Reading an antibody interface, edit by edit

A lone histidine sits on a strand of our target, ready to donate or accept a hydrogen bond. The target is the ribosomal protein/NADH dehydrogenase domain-containing protein of Tieghemiomyces parasiticus, and the binder is an antibody Fv.

Target: MSLPLRVQKVVKNLITGPGAVALPKRVAEIAVQFPKKGGNITAKQFAETIVPRLQFSNPQVHFSVGRLGTGWDEGINVVFDDATQANIPVGDGNLEEVYKNFTEAVAEGPAPST

Starting design: VH: DVQLQESGPSLVKPSQTLSLTCSVTGDYIYYNRWSWIRKFPGNRLEYMGYVGFVFMTYYNPSLKSRISITRDTSKNQYYLDLNSVTTEDTATYYCANLPQGYWGQGTLVTVSA VL: DIVLTQSPATLSVTPGNSVSLSCRASQSISARLHWYQQKSHESPRLLIKYARILESGIPSRFRGRGRGTRFRLSINSVETEDFGMYFCQQSYSNNYTFGGGTKLEIK

Predicted complex (target, then binder):
Amino acid sequence: MSLPLRVQKVVKNLITGPGAVALPKRVAEIAVQFPKKGGNITAKQFAETIVPRLQFSNPQVHFSVGRLGTGWDEGINVVFDDATQANIPVGDGNLEEVYKNFTEAVAEGPAPST
Amino acid sequence: DVQLQESGPSLVKPSQTLSLTCSVTGDYIYYNRWSWIRKFPGNRLEYMGYVGFVFMTYYNPSLKSRISITRDTSKNQYYLDLNSVTTEDTATYYCANLPQGYWGQGTLVTVSA
Amino acid sequence: DIVLTQSPATLSVTPGNSVSLSCRASQSISARLHWYQQKSHESPRLLIKYARILESGIPSRFRGRGRGTRFRLSINSVETEDFGMYFCQQSYSNNYTFGGGTKLEIK
């Protein structure tokens, strides 16, 4: 199967870099929520650079971006196969710090709910 | 608030291509997967597929030779093309963002000679 | 395809009573099952995600449960606005499928 060069470059960008990883199978959904104006733009940067790579490598995971979902906290939200959830706040962190926190949260899963 | 609106013909002749547009307001379509679903007479729902980033599309295997779902991020619209329609394609067609629970109001398309 | 079988096909209830609707999957889908309500001449309305997460704005009388192959939607103290069609939908595979629906009607 031979793809046009422009398409090949897009695919290369999706399979390399932060976010080009297989997520644990228990991850069901990732929701990224960020403000339209003002405030910390790191969640938007996560949505623009990390999420496409995650989507490409993890087609079984559902993704929600923006302010579409009521009831989501600002930042990166993860839903697991047992319907438990985690929130990775963006705070003052840069994209590298948020991505690191995200990878740790999905590897460990949520704290037990009690 | 996010709104989805279907538009296109309500009547299509057999063997023609059914073409619909979904206009999305209140958010950009760039980030998410955007779906088409249809409801047949008798209340049966069928998932048709989605469009997302380049190469991240999905089509229901039952439609795979006839369906195309595309998008135009500059117009914030996405499209359904269903080729070679028959009367069995008569249905109400919805555009939707499934994870956020946003659906258009639906448009009835009748396939009839 | 993952087949979702809903039962009963029709459920008649007097307002104020409680009901439970069933959805069974032909294979395990973990908790990746979602519930929709559709009233006449309206678009489907998402009620519950991932078997048991209540969508924002949905009354707490709705409750979902289940995992694997067996799922239930409960409505405690049914109200007149609850009558209509209820569908389950799975997102375990990209070929999403819907159940055949349960019609909830006044007794």

Every structure and outcome here is computed, and none is measured. Numbering is sequential along each chain; binder residues carry VH or VL, and unmarked residues are the target's. Each variant is built on the reference, the best design so far, and compared with it.

Problem. How does VH R33E + VH Q100R + VL N94F rank against the reference? VH R33 in CDR-H1 hydrogen-bonds to the P59 backbone, VH Q100 in CDR-H3 rests on S64, and VL N94 in CDR-L3 grazes P59.

Solution. The reference is predicted to bind far more strongly. The glutamate bonds to H62, the arginine adds L68, and the phenylalanine covers P59 and Q60. Losses elsewhere, including the bond from VH Y31 to E48, may outweigh these gains.

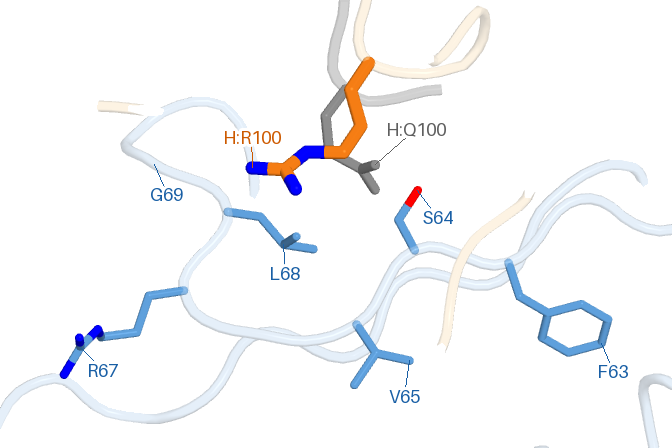
VH Q100R near S64 and L68, with the old side chain gray, the new one orange and target residues blue. In every panel, a dashed line is a polar contact in that particular model; some don't hold up in repeat predictions, and the text doesn't count them.

Problem. Is the binder expected to attach better after VL R32E + VL N94D? VL R32 in CDR-L1 forms a salt bridge with D81 and bonds to the backbones of K25, V27 and Q60; VL N94 skims P59.

Solution. No, predicted attachment is far poorer, with no reliable pose. Glutamate would likely repel D81, and it cannot donate arginine's hydrogen bonds, though the aspartate may contribute.

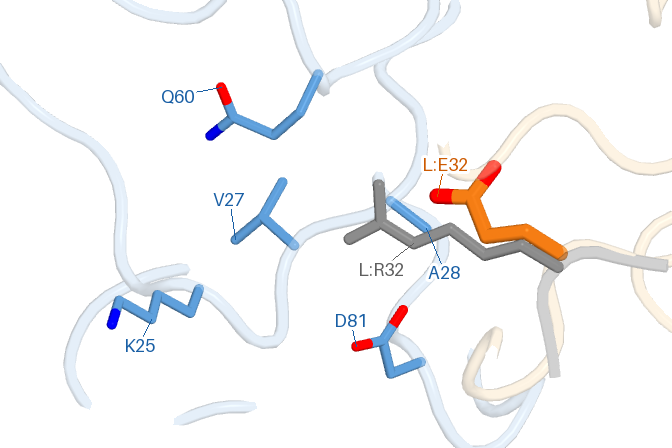
VL R32E overlaid on the reference pose, near K25, Q60 and D81.

Problem. Does VH F55G + VL I53L gain predicted affinity? VH F55 in CDR-H2 lies against V7, V10 and V11, and VL I53 in CDR-L2 against A83 and Q85.

Solution. No, predicted affinity falls. Glycine makes no lasting contact and leucine keeps only A83, so less nonpolar surface is probably buried.

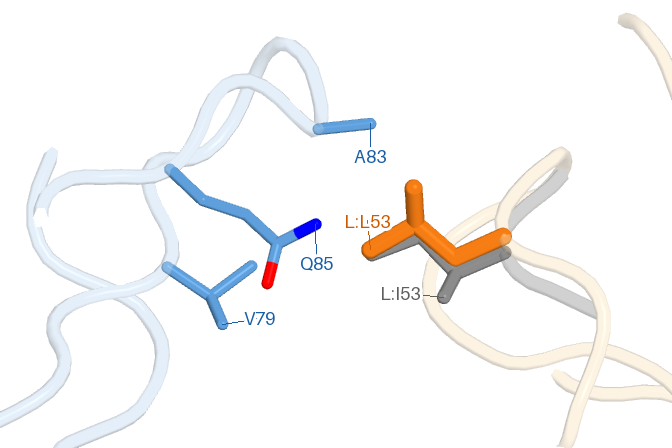
VL I53L beside V79, A83 and Q85.

Problem. What does VH F53L + VH F55G do to complex formation? VH F53 in CDR-H2 touches P52 and Q55, while VH F55 covers the valines.

Solution. Formation is predicted to be disfavored. Leucine keeps both partners, but the valine contacts vanish and VH M56 leaves Q55, making glycine the likelier cause.

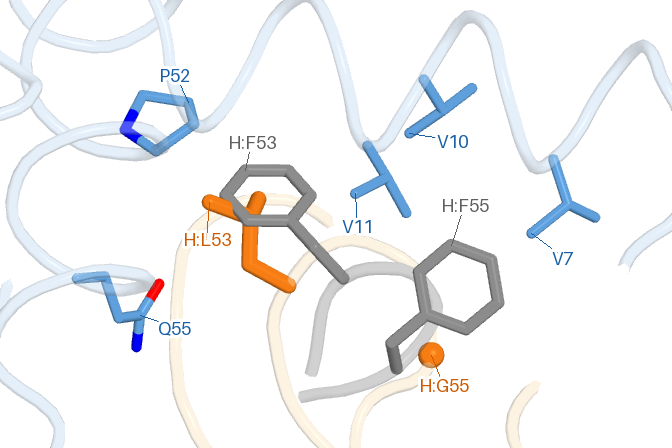
VH F53L + VH F55G near V7, V11, P52 and Q55.

Problem. Which is predicted to bind more strongly, VH Y31K + VL I53V or the reference? VH Y31 in CDR-H1 sits against A47, E48 and V65 and bonds to E48; VL I53 meets A83 and Q85.

Solution. The reference, by a wide predicted margin. The pose changes, leaving lysine just brushing Q33 and L68 and valine without a steady partner. A charge complementary to E48 seems a poor substitute for a ring.

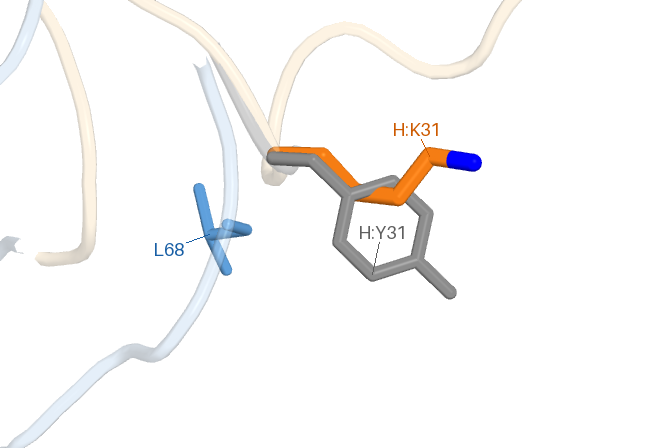
VH Y31K near L68, with the old binder overlaid on the new pose.

Problem. Would you expect VH G26Y + VH N32Y + VL Y50V + VL I53W to improve attachment? In CDR-H1, VH G26 has no steady partner and VH N32 bonds to the V65 backbone. In CDR-L2, VL Y50 contacts A28 and V79 and bonds to E29, while VL I53 meets A83 and Q85.

Solution. No, modelled attachment is much worse, and the pose is uncertain. Crowding by the new rings or loss of the E29 bond could be responsible.

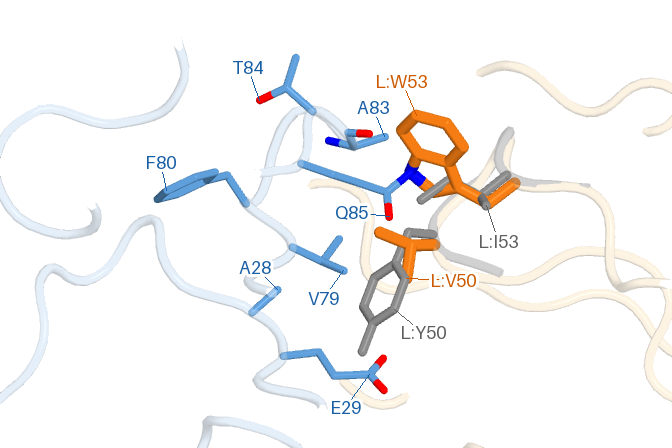
VL Y50V + VL I53W overlaid on the reference pose, near E29, V79 and A83.

Problem. Is VH P99A + VL Y50L a gain in computed affinity? VH P99 in CDR-H3 leans on H62, our histidine, and VL Y50 on A28, E29 and V79.

Solution. No, computed affinity drops sharply, and no dependable pose emerges. Leucine lacks tyrosine's ring and hydroxyl, and removing proline may loosen the loop.

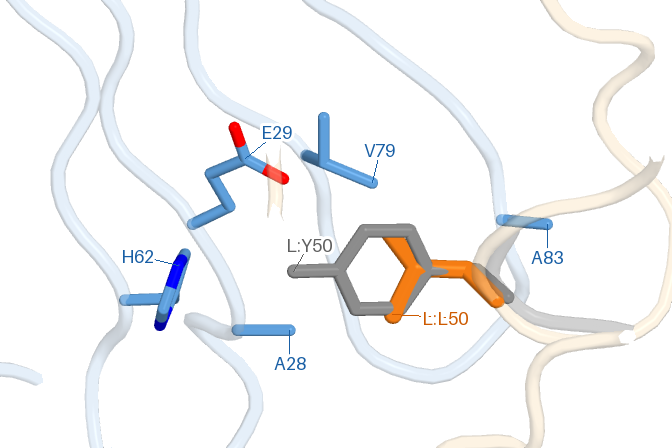
VL Y50L overlaid on the reference pose, near A28, E29 and V79.

Problem. Will the modelled complex form more readily with VH N32D + VH R33Q + VL Y50F + VL N94Y? The first three old residues bond to V65, P59 and E29 respectively; the fourth grazes P59.

Solution. Formation is predicted to be strongly disfavored, with no settled pose. Phenylalanine loses the hydroxyl available to E29, a plausible cost that we cannot separate from the other edits.

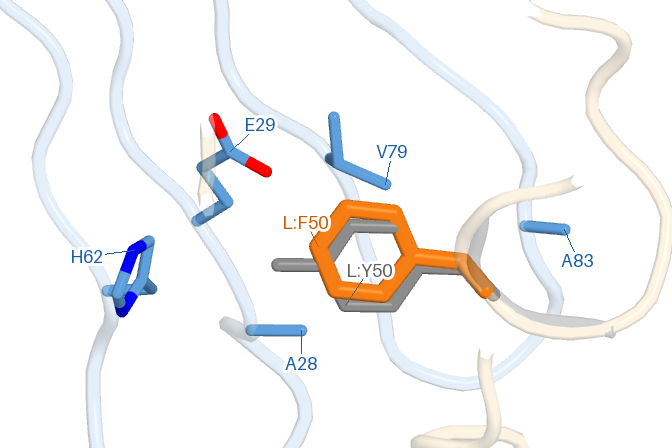
VL Y50F overlaid on the reference pose, near E29 and H62.

Problem. Where does VH Q100R + VL N94L rank? The glutamine rests on S64, and the asparagine hardly reaches P59.

Solution. The variant is predicted to bind more strongly and becomes the reference. Arginine keeps S64, while leucine settles against P59 and Q60, plausibly burying more surface. Either edit could supply the gain.

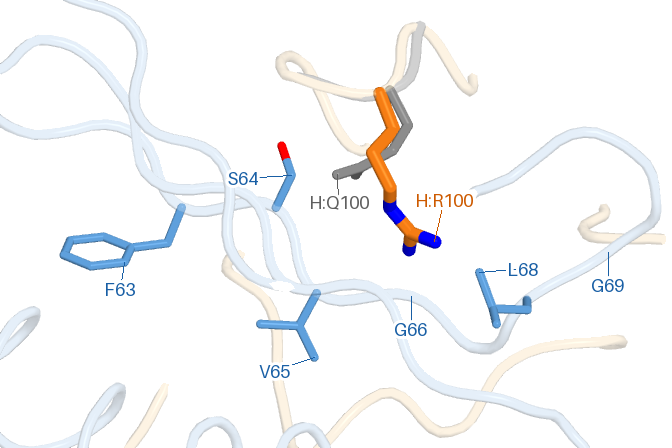
VH Q100R beside F63, S64 and V65.

Problem. Is predicted attachment better after VH N32L + VH F55Y + VL S93M? VH N32 bonds to the V65 backbone, VH F55 now touches L3, V7 and V11, and VL S93 in CDR-L3 skims Q60.

Solution. No, it is predicted to be poorer. Tyrosine and methionine keep the old contacts, but leucine only brushes Q55. The lost V65 bond probably matters, along with bonds lost elsewhere to E48, V61 and D81.

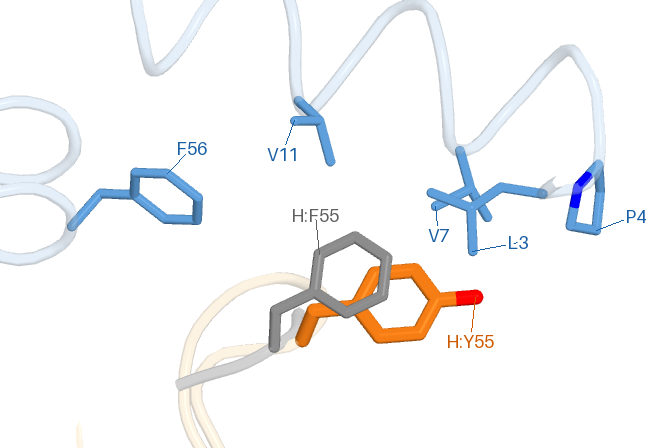
VH F55Y beside L3, V7 and V11.

Problem. Does VH N32F + VL R32Y raise modelled affinity? The asparagine holds the V65 backbone; the arginine holds D81 and the backbones of K25, V27 and Q60.

Solution. No, expected affinity is far lower, and the binder cannot be placed reliably. Bulky rings probably cannot reproduce these polar contacts.

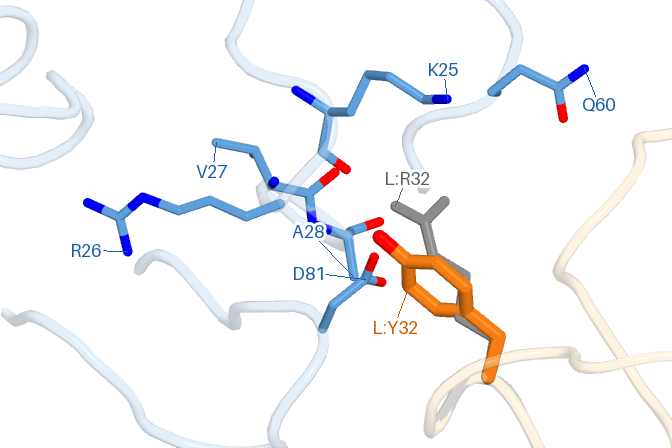
VL R32Y overlaid on the reference pose, near K25, V27 and D81.

Problem. How does VH Y31W + VH F53L + VL Y96L affect complex formation? VH Y31 contacts F34, A47, E48 and V65, VH F53 touches P52, and VL Y96 in CDR-L3 bonds to H62.

Solution. Formation is predicted to be favored, and all three edits carry forward. Tryptophan lies against F34, A47 and V65, trading the E48 bond for one to the A47 backbone. VH L53 keeps P52, while VL L96 only grazes H62. A better fit of the larger ring may offset the lost bonds.

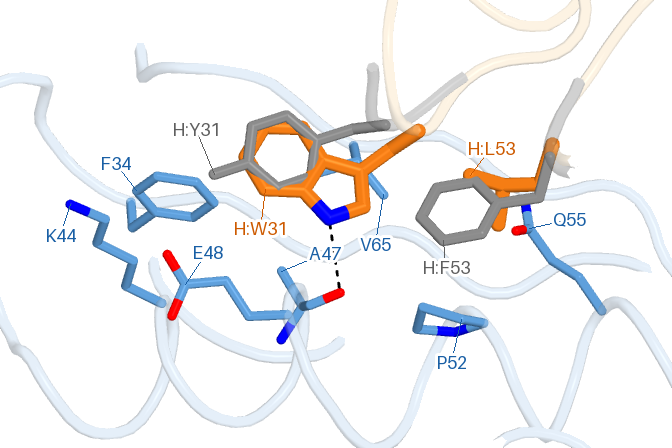
VH Y31W + VH F53L near F34, A47, P52 and V65.

Problem. Which is predicted to be stronger, the reference or VH W31Y + VH R33E + VH F55G + VL S30G? VH W31 covers F34, A47 and V65, VH R33 bonds to the P59 and V61 backbones, VH F55 touches V7 and V11, and VL S30 in CDR-L1 bonds to D81.

Solution. The reference is predicted to bind far more tightly. Tyrosine regains E48 and glutamate bonds to Q55, but the glycines offer almost no contact. Several losses probably add up.

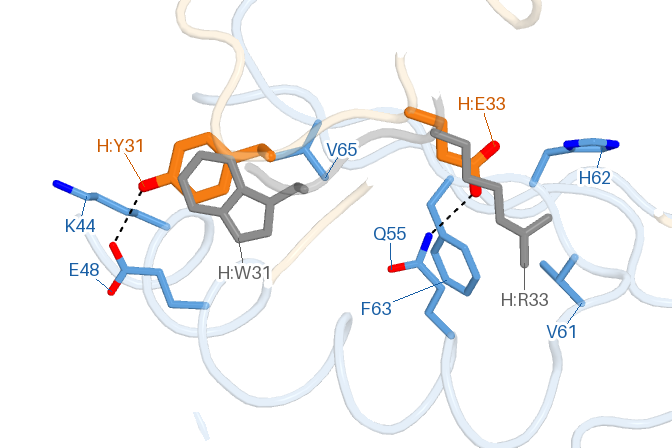
VH W31Y + VH R33E near E48, Q55, V61 and V65.

Problem. Can you predict whether VH W31K + VH F55G attaches better? The tryptophan lies on F34, A47 and V65, the phenylalanine on V7 and V11.

Solution. Predicted attachment is much weaker, with no trustworthy pose. Removing both rings likely strips away too much hydrophobic contact.

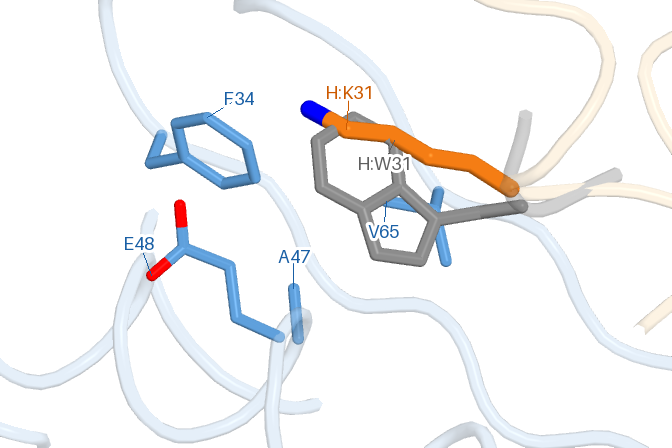
VH W31K overlaid on the reference pose, near F34, A47 and V65.

Problem. Is computed affinity gained with VH Y30E + VH R33E + VH G52N + VH V54I? Of these CDR-H1 and CDR-H2 residues, only VH R33 has steady partners, P59 and V61.

Solution. Yes, predicted affinity improves, and this becomes the reference. VH E33 bonds to H62, VH N52 meets Q55, and VH I54 covers P52, Q55 and F56. VH E30 stays free, and VH F55 leaves the valines. The new helix contacts may explain the gain; VH R33E also appears in losing variants, so its value may depend on its neighbors.

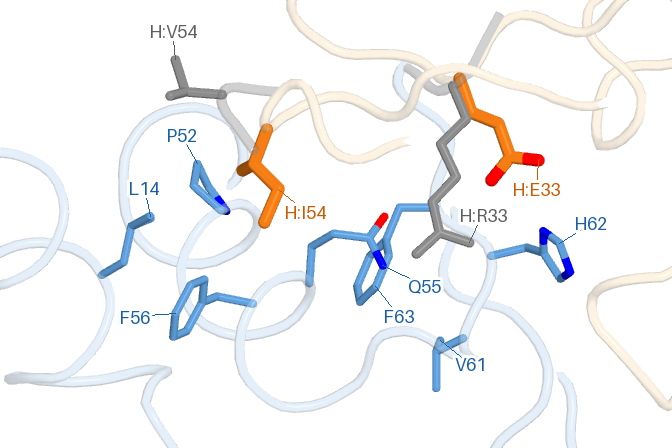
VH R33E + VH V54I near P52, Q55, F56 and H62.

Problem. What do you predict for complex formation with VH L53I + VL S30F + VL Y50K? VH L53 nestles among V51, P52, Q55 and F63, VL S30 bonds to the D81 backbone, and VL Y50 spans A28, E29, V79 and A83.

Solution. It is predicted to be heavily disfavored, and the pose is unresolved. Lysine could pair with E29 but probably cannot replace the ring's flat surface, and the other edits may fit poorly too.

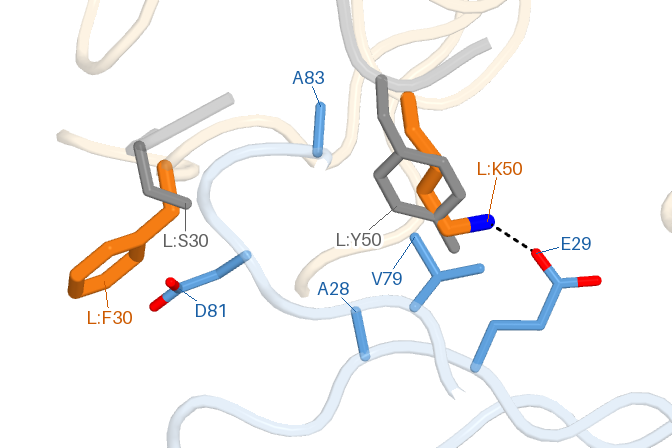
VL Y50K + VL S30F overlaid on the reference pose, near E29 and D81.

Problem. How does VH I54F + VH R100S + VH Y102T rank? VH I54 covers P52, Q55 and F56. In CDR-H3, VH R100 now bonds to Q33, S64, T70 and the V32 backbone, and VH Y102 grazes T70.

Solution. The reference is far stronger in the prediction. Phenylalanine shifts to V10, L14 and P52, serine rests on L68, and threonine skims L68 and G69. Losing arginine's hydrogen bonds is a likely cost.

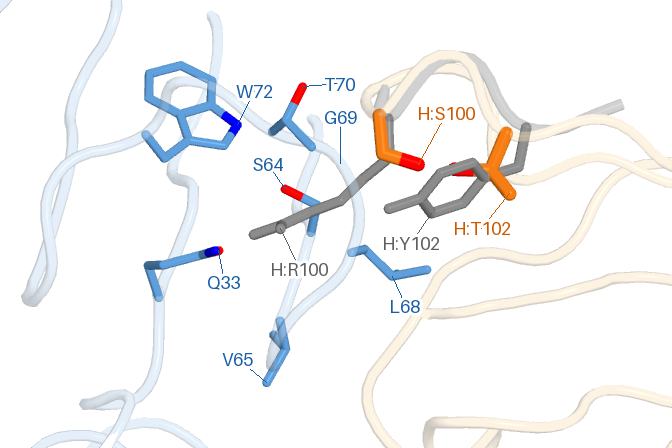
VH R100S + VH Y102T near Q33, S64, L68 and T70.

The best design overall, predicted to bind far better than the start, carries VH Y30E + VH Y31W + VH R33E + VH G52N + VH F53L + VH V54I + VH Q100R + VL N94L + VL Y96L. Its interface is modelled with confidence.

Final design: VH: DVQLQESGPSLVKPSQTLSLTCSVTGDYIEWNEWSWIRKFPGNRLEYMGYVNLIFMTYYNPSLKSRISITRDTSKNQYYLDLNSVTTEDTATYYCANLPRGYWGQGTLVTVSA VL: DIVLTQSPATLSVTPGNSVSLSCRASQSISARLHWYQQKSHESPRLLIKYARILESGIPSRFRGRGRGTRFRLSINSVETEDFGMYFCQQSYSLNLTFGGGTKLEIK

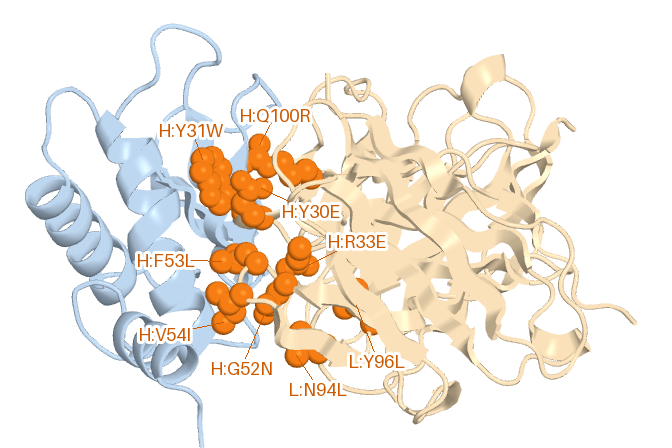
The final complex, target pale blue and binder pale orange, with side chains that differ from the start as orange spheres.

What, then, does this target want? Because edits come in groups, each preference is an inference. The predictions favor a large aromatic at VH 31 against F34 and V65, and aliphatic side chains at VH 53 and VH 54 on the helix around P52. Along the strands they favor polar partners: VH N32 for the V65 backbone, VH R100 for Q33 and S64, and, in the final setting, VH E33 for H62.

On VL, they favor keeping VL R32 paired with D81 and VL Y50 bonded to E29, with VL I53 against A83 and Q85. Every variant replacing VL R32 or VL Y50 loses a reliable pose. The predictions also discourage lysine at VH 31, serine at VH 100, and glycine at VH 55, at least while that position covers the target's valines.